# Minibinder variants against a DUF309 domain-containing protein

The target is a DUF309 domain-containing protein from Alphaproteobacteria.

Target sequence: MHIAIRTRLLPDRALPRYAYLPGKFAHPIRDPAGHSFENGHDPEITSPSDDFVWGADLFNQGYYWEAHEAWELLWQQAGKATPERLFYKALILLAAAGVKLREGKPRPASRHYGRAAAHLRAVQERGGYETGLTLTVEELIKQIDQIPSVTPPRSCEPQVVFSFLVLPSGRL

Starting binder sequence: SDEEEANKLLFQMFQYQMDRLEIKIRKFLESGDFSNAEEQAAKARKRLNNAIDFYKEFLPDDSKAQATEAFLEQL

Co-folded model of the target and the binder:
């Protein structure tokens, strides 16, 4: 029914001017009208915990392309063959599902969130992982399994397409 | 197909990472800071090799590796 108003995790950090969809908006960094075109900069909070929270804030607000971008940095830094790397890959794939759901393409989206769930199940088989979220790996899998097979009607821009929140725990 | 459309988005995400690295390297080259440009190119190779690990289960792997090498030689 209602899209709940979602509290910002980093309220002092401005969201991008739009939530990017390929082919529907100016390319963020190649187009002079893009929200991250190189006449700005940069330099941010580059600590892993800040990138994690920023990605979550973006994800919760419907900025799925931008969330994958933030979490990609964490994936790059994670050690190969670790539960951490599997976990961040799952988050990136979930963000990719969000992009496809915003495009009104639930079948391609289900390929992405299905892959995300598979990676989370692999984390469980390896003994689990402390996600740093209020949701455990098991709870996140359950939320993914409950994603509807149809695209919900648009309610606002950017369109939020998941009913669950990605909330970092211990926000101190 | 649904699989192909899904994988196209993942490739677009990969291309976006290459775009970011190219823009950053070009800025160092335009400023004459060749040490930083060379350092950033080395980081780009490492990052792109990691990204290939991400995509290889979804896409034919050899063509992406070759595209990555061509991109780096372009710089």

All structures and binding changes described here are computed predictions, not laboratory measurements.

## 1. Y16V

Y16, in the binder's first helix, rests against target H27, P28, I29, W65 and E69. What happens when Y16V swaps its ring for a small branched side chain?

Prediction: Computed binding stays about level, and the starting design remains the parent sequence. Valine keeps only the contacts with target I29 and W65, which suggests that covering this hydrophobic patch is enough without the full ring.

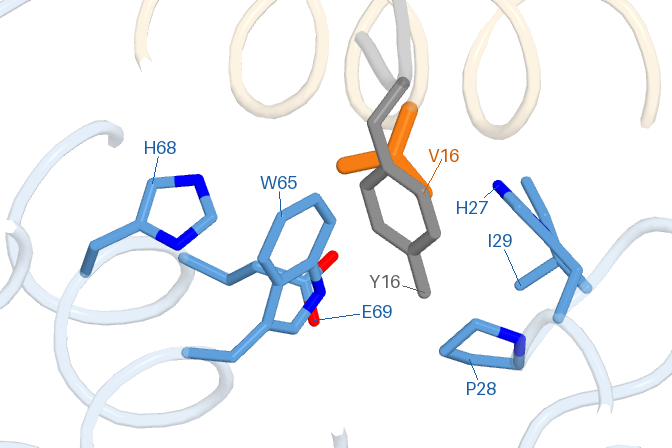
Y16V, with the old side chain in gray, the new one in orange, and target H27, P28, I29, W65, H68 and E69 in blue. In every panel, a dashed line is a polar contact in that particular model; the description keeps to bonds found in a majority of the models.

## 2. L10H

Binder L10, in helix 1, lies against target L93 and H112. How does the mutation L10H affect binding?

Prediction: It is predicted to diminish binding and is not kept. Histidine still meets target H112 but loses L93, and binder R47 and N50 lose their hydrogen bonds to target Q76. A polar ring is probably a poor substitute for leucine on this partly hydrophobic surface.

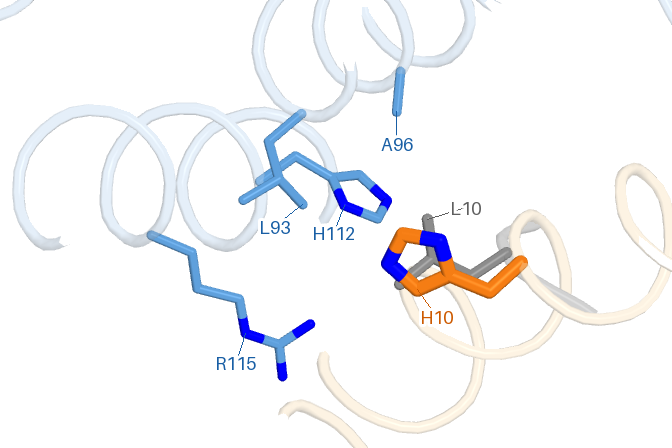
L10H beside target L93, A96, H112 and R115.

## 3. K24G+E69A

Neither K24 in the binder's first helix nor the binder's own E69, in helix 3, has a steady target contact. What does K24G+E69A do?

Prediction: Computed binding goes up sharply, and this variant becomes the parent sequence. G24 only grazes target H41, and A69 has no steady partner on the target. Elsewhere, binder Y16 and Q17 gain hydrogen bonds to target E69 and E72, respectively, and binder R20 shifts its packing from target E69 to H41. Removing the charged side chains may let helix 1 settle better, but neither mutation can be credited alone.

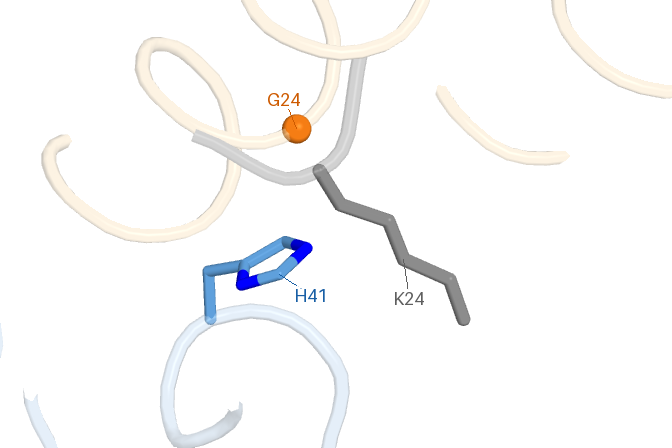
K24G near target H41.

## 4. N50H

In helix 2, binder N50 leans on target Q76. What follows when N50H places a larger polar group there?

Prediction: The variant is expected to bind about as well as the parent sequence, which is retained. Histidine keeps the contact with target Q76 and hydrogen-bonds to E72, while binder Q17 loses its packing against that glutamate and binder R20 loses its salt bridge to it. The gains and losses may cancel.

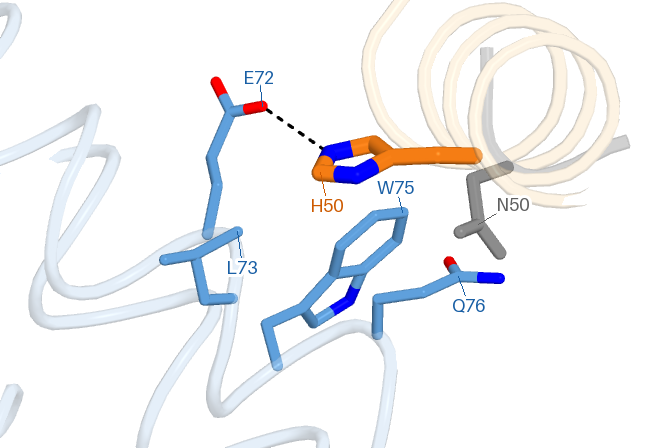
N50H with target E72, L73, W75 and Q76.

## 5. D2E+L9V

In helix 1, binder D2 touches target R107 and P108, and binder L9 sits among target W65, A96, V99 and K100. How does D2E+L9V fare?

Prediction: Computed binding hardly moves, so neither mutation is carried forward. E2 forms a salt bridge with target R107. The shorter V9 keeps target V99 and K100 and picks up H112, but loses W65 and A96. A smaller hydrophobic residue seems acceptable here, at least alongside D2E.

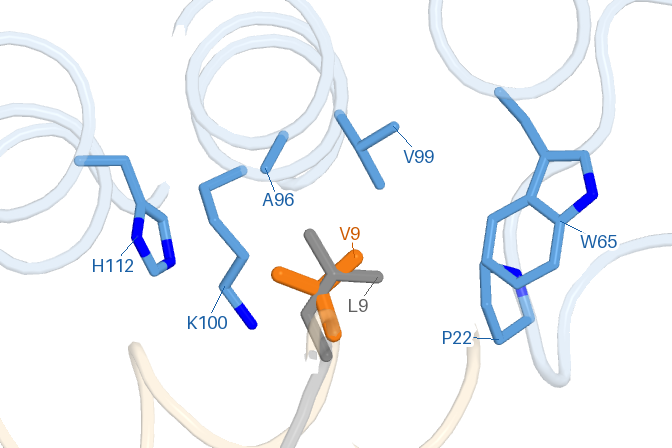
L9V among target W65, A96, V99, K100 and H112.

## 6. E3V

Binder E3, near the start of helix 1, lies along target R111 and forms a salt bridge with it. What is the effect of E3V?

Prediction: This variant is expected to be a much weaker binder, and the parent sequence stands. Valine still touches target R111 but cannot pair with its charge. Farther along, binder D19 loses a hydrogen bond to target H27, and binder R20 loses its salt bridge to target E72. The acid probably helps anchor the helix against this basic part of the target.

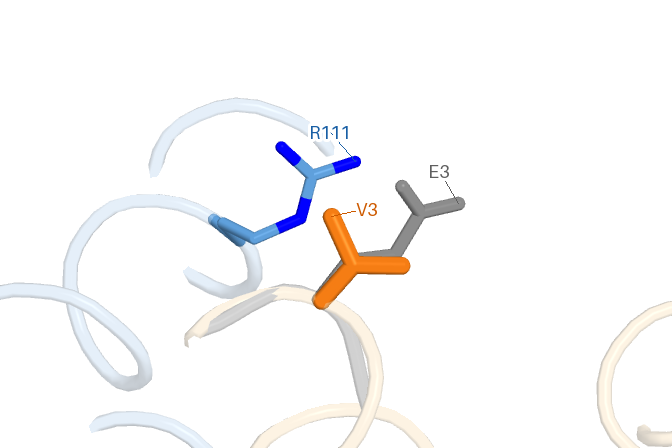
E3V next to target R111.

## 7. D2Y+Y16K

Binder D2 contacts target R107 and P108, while binder Y16 covers target H27, P28, I29 and W65 and hydrogen-bonds to target E69. What comes of changing both helix 1 positions with D2Y+Y16K?

Prediction: Computed binding goes down, and the pair is dropped. Y2 keeps the same neighbors. K16 forms salt bridges with target E69 and E72 and a hydrogen bond to H68, but leaves H27, P28, I29 and W65. Uncovering that patch may cost more than the charge pairs return, although D2Y could also contribute.

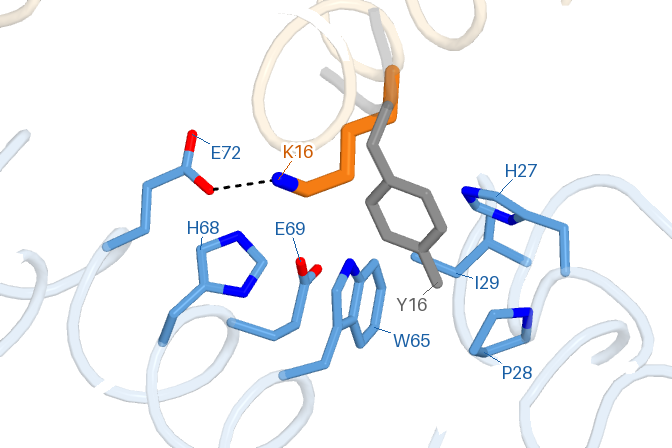
Y16K with target H27, P28, I29, W65, H68, E69 and E72.

## 8. K8A+Q17L

On helix 1, binder K8 has no lasting contact with the target, whereas binder Q17 hydrogen-bonds to target E72. Does K8A+Q17L alter binding?

Prediction: The pair is predicted to leave binding much as it is, and is not adopted. A8 has no steady target contact either, and L17 rests on target E72 without the hydrogen bond. That bond may be dispensable, or offset by new ones from binder R20 and R47 to the target backbone at G40 and H41.

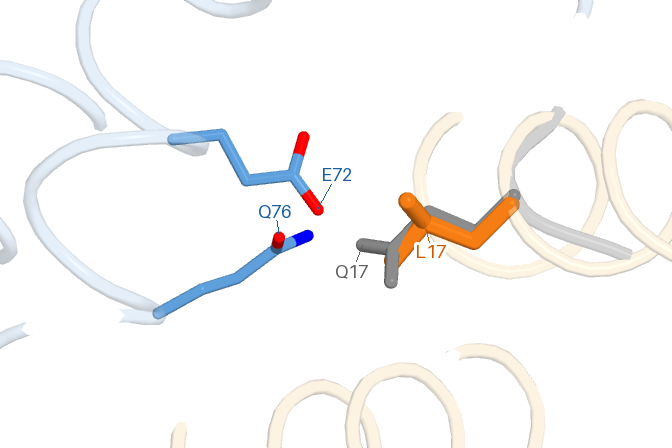
Q17L beside target E72 and Q76.

## 9. A6Q

Binder A6, in helix 1, is tucked against target P108, R111 and H112, with a backbone hydrogen bond to H112. What happens when A6Q lengthens the side chain?

Prediction: Computed binding is essentially unchanged, and the parent sequence keeps alanine. Glutamine hydrogen-bonds to target R111 and still touches H112, but it loses P108, and binder E3 loses its salt bridge to R111. One polar interaction with the arginine appears to replace another.

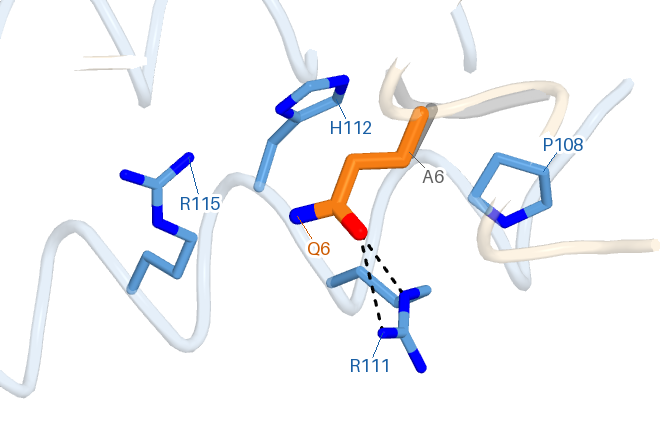
A6Q among target P108, R111, H112 and R115.

## 10. Y55L

Binder Y55 belongs to helix 2 and makes no steady contact with the target. How does Y55L compare with the parent sequence?

Prediction: The mutation is predicted to boost binding, and it joins K24G+E69A in the parent sequence. Leucine has no steady target contact either, so any effect is presumably indirect. Binder L10 now meets target L93, and binder R47 and E57 gain hydrogen bonds to the target's H41 backbone and W75, respectively. Altered packing within the binder may position both helices more favorably.

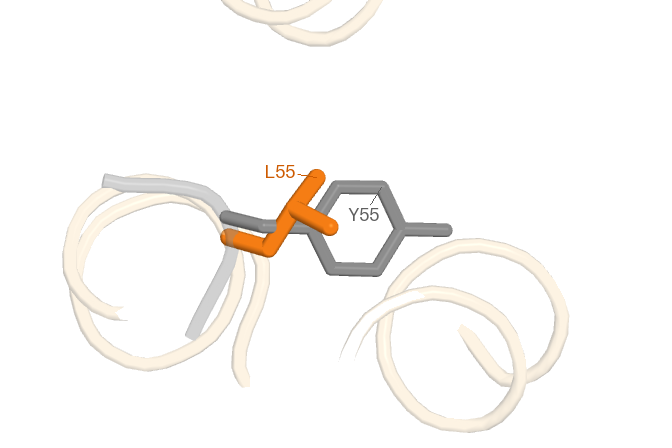
Y55L, with no target residue close enough to be drawn.

## 11. Y16M+R47V

Binder Y16 in helix 1 contacts target H27, P28, I29, W65 and E69, and binder R47 in helix 2 hydrogen-bonds to the backbone of target H41. What does Y16M+R47V bring?

Prediction: Computed binding holds roughly steady, and the parent sequence is unchanged. Methionine covers the same surface as tyrosine without the hydrogen bond to target E69, while V47 loses steady contact with the target. As with Y16V, nonpolar coverage seems to matter more than the tyrosine hydroxyl.

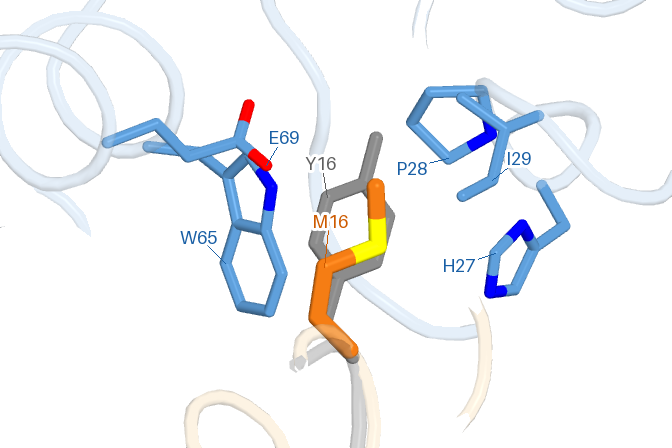
Y16M against target H27, P28, I29, W65 and E69.

## 12. F58L

Binder F58, in helix 2, nestles among target W75, K89, I92 and L93 and has a backbone hydrogen bond with target R115. What if F58L replaces its aromatic ring?

Prediction: The variant is expected to be a comparable binder and is not carried forward. Leucine loses target I92 but preserves the other contacts, including the hydrogen bond. This site appears to accept an aliphatic side chain as readily as an aromatic one.

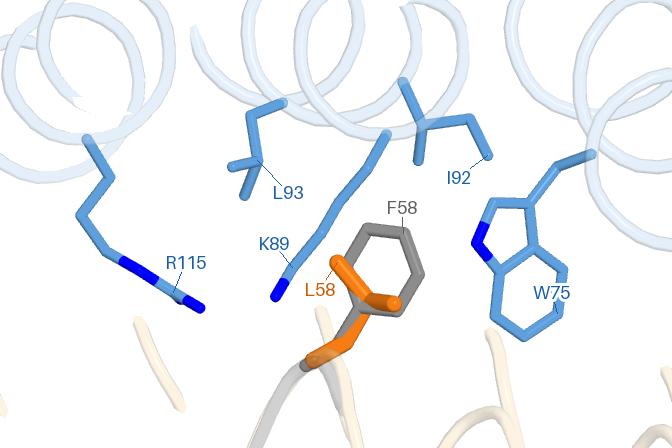
F58L among target W75, K89, I92, L93 and R115.

## 13. R47M

Binder R47 reaches from helix 2 to hydrogen-bond with the backbone of target H41. How does binding respond to R47M?

Prediction: There is little change in computed binding, so arginine stays. Methionine only brushes target H41, and binder K43 switches its salt bridge from target E44 to D42. Together with the variant containing R47V, this suggests that the arginine's hydrogen bond contributes little.

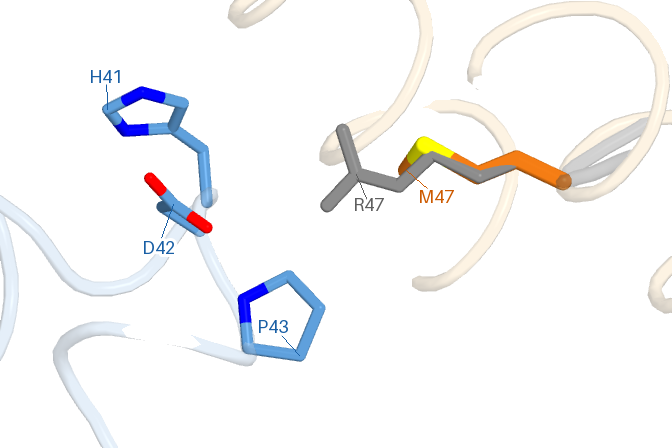
R47M near target H41, D42 and P43.

## 14. D2N+I23E

In helix 1, binder D2 touches target P108 and forms a salt bridge with R107, while binder I23 lies against target I29 and H41. What results from D2N+I23E?

Prediction: Binding is predicted to stay about the same, and both mutations are set aside. N2 keeps its neighbors without the salt bridge, and E23 retains target H41 but loses I29. Binder E5 also parts from target K100. These interactions near the ends of the contact surface seem to be expendable.

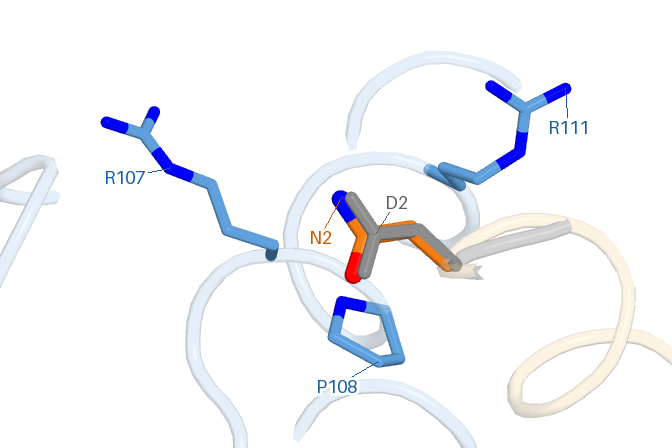
D2N beside target R107, P108 and R111.

## 15. G24I

Binder G24, in helix 1, makes only glancing contact with target H41. What does adding a bulky side chain through G24I do?

Prediction: Computed binding remains close to that of the parent sequence, which keeps glycine. Isoleucine settles against target H41 and D42. Binder R20 gains a salt bridge to target E69, while binder K27 loses its hydrogen bond to the backbone of target E38. The earlier gain from K24G+E69A therefore seems not to depend on glycine's small size or flexibility.

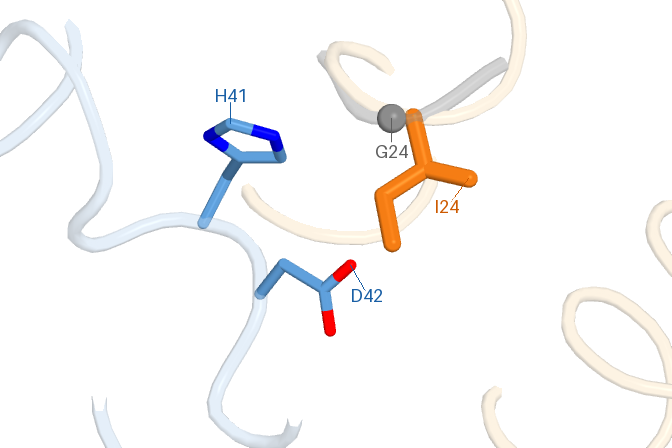
G24I next to target H41 and D42.

## 16. D2S+R20Y

Binder D2 pairs with target R107 and touches P108. Farther along helix 1, binder R20 contacts target I29 and H41 and hydrogen-bonds to the G40 backbone. How does D2S+R20Y perform?

Prediction: It is expected to be neither a clearly stronger nor a clearly weaker binder, so the parent sequence stands. S2 keeps the packing but not the salt bridge. Y20 spreads across target I29, G40, D42 and P43 and hydrogen-bonds to target E69, while binder E5 loses target K100. Tyrosine may stand in for arginine because both combine a broad surface with a polar tip.

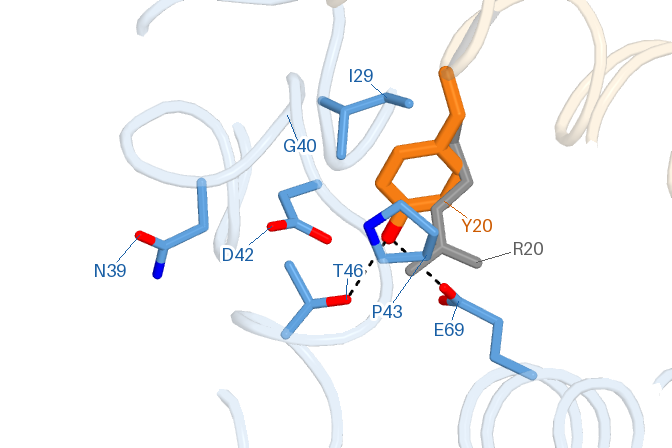
R20Y with target I29, G40, D42, P43 and E69.

## 17. K27E+D53N

Binder K27 in helix 1 touches target H41 and hydrogen-bonds to the E38 backbone, and binder D53 in helix 2 forms a salt bridge with target K80. What happens when K27E+D53N reverses one charge and removes the other?

Prediction: Computed binding is about the same, and the pair is not kept. E27 hydrogen-bonds to target H41, and N53 to target K80. These target loops seem able to accommodate different polar partners.

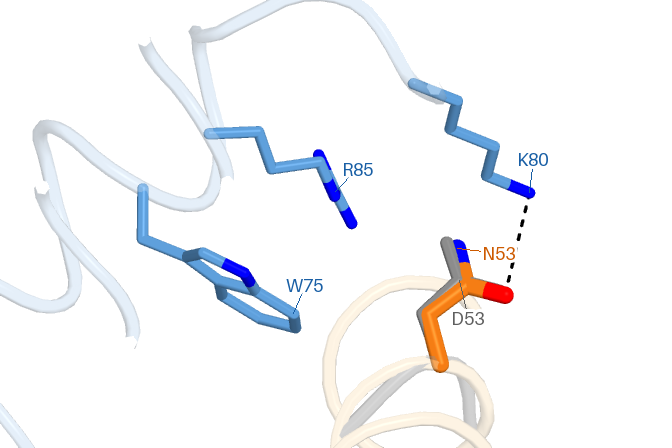
D53N near target W75, K80 and R85.

## What does this target want from a binder?

The best design overall carries K24G+Y55L+E69A. It is expected to be a much stronger binder than the starting design, and its interface is predicted with confidence.

Final binder sequence: SDEEEANKLLFQMFQYQMDRLEIGIRKFLESGDFSNAEEQAAKARKRLNNAIDFLKEFLPDDSKAQATAAFLEQL

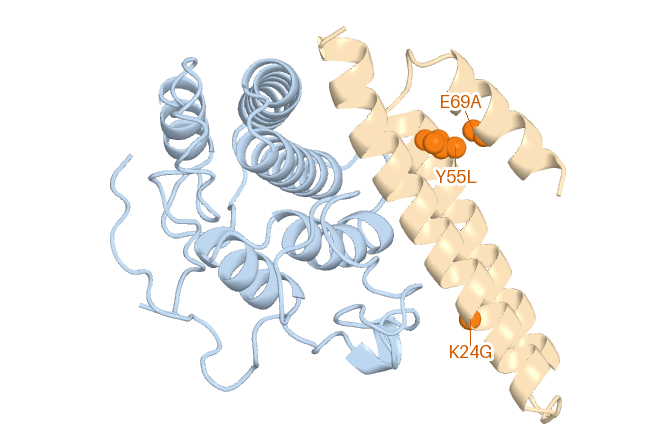
The whole final complex, with the target in pale blue, the binder in pale orange and the side chains that differ from the start as orange spheres.

The predictions favor a first helix with an acidic start and a hydrophobic face. The clearest charge preference is for glutamate at binder position 3, opposite target R111. Binder L9, L10 and M13 cover the surface around target W65, L93, A96 and V99, although M13 is untested. Binder position 16 suits a side chain that covers target I29 and W65, whether tyrosine, valine or methionine.

On helix 2, binder F54 and F58 lie against target W75, with F58 also reaching K89, I92 and L93, and leucine serves about equally at position 58. Binder positions 2, 17, 20, 23, 27, 47, 50 and 53 each accept a substitution, often tested in pairs, and new hydrogen bonds there bring no clear predicted gain.

The computed gains come from residues with little or no target contact: leucine at binder position 55, and the joint replacement of binder K24 and E69. The predictions favor keeping those changes, and avoiding valine in place of the acid at position 3, a polar residue such as histidine at position 10 and, less certainly, lysine at position 16.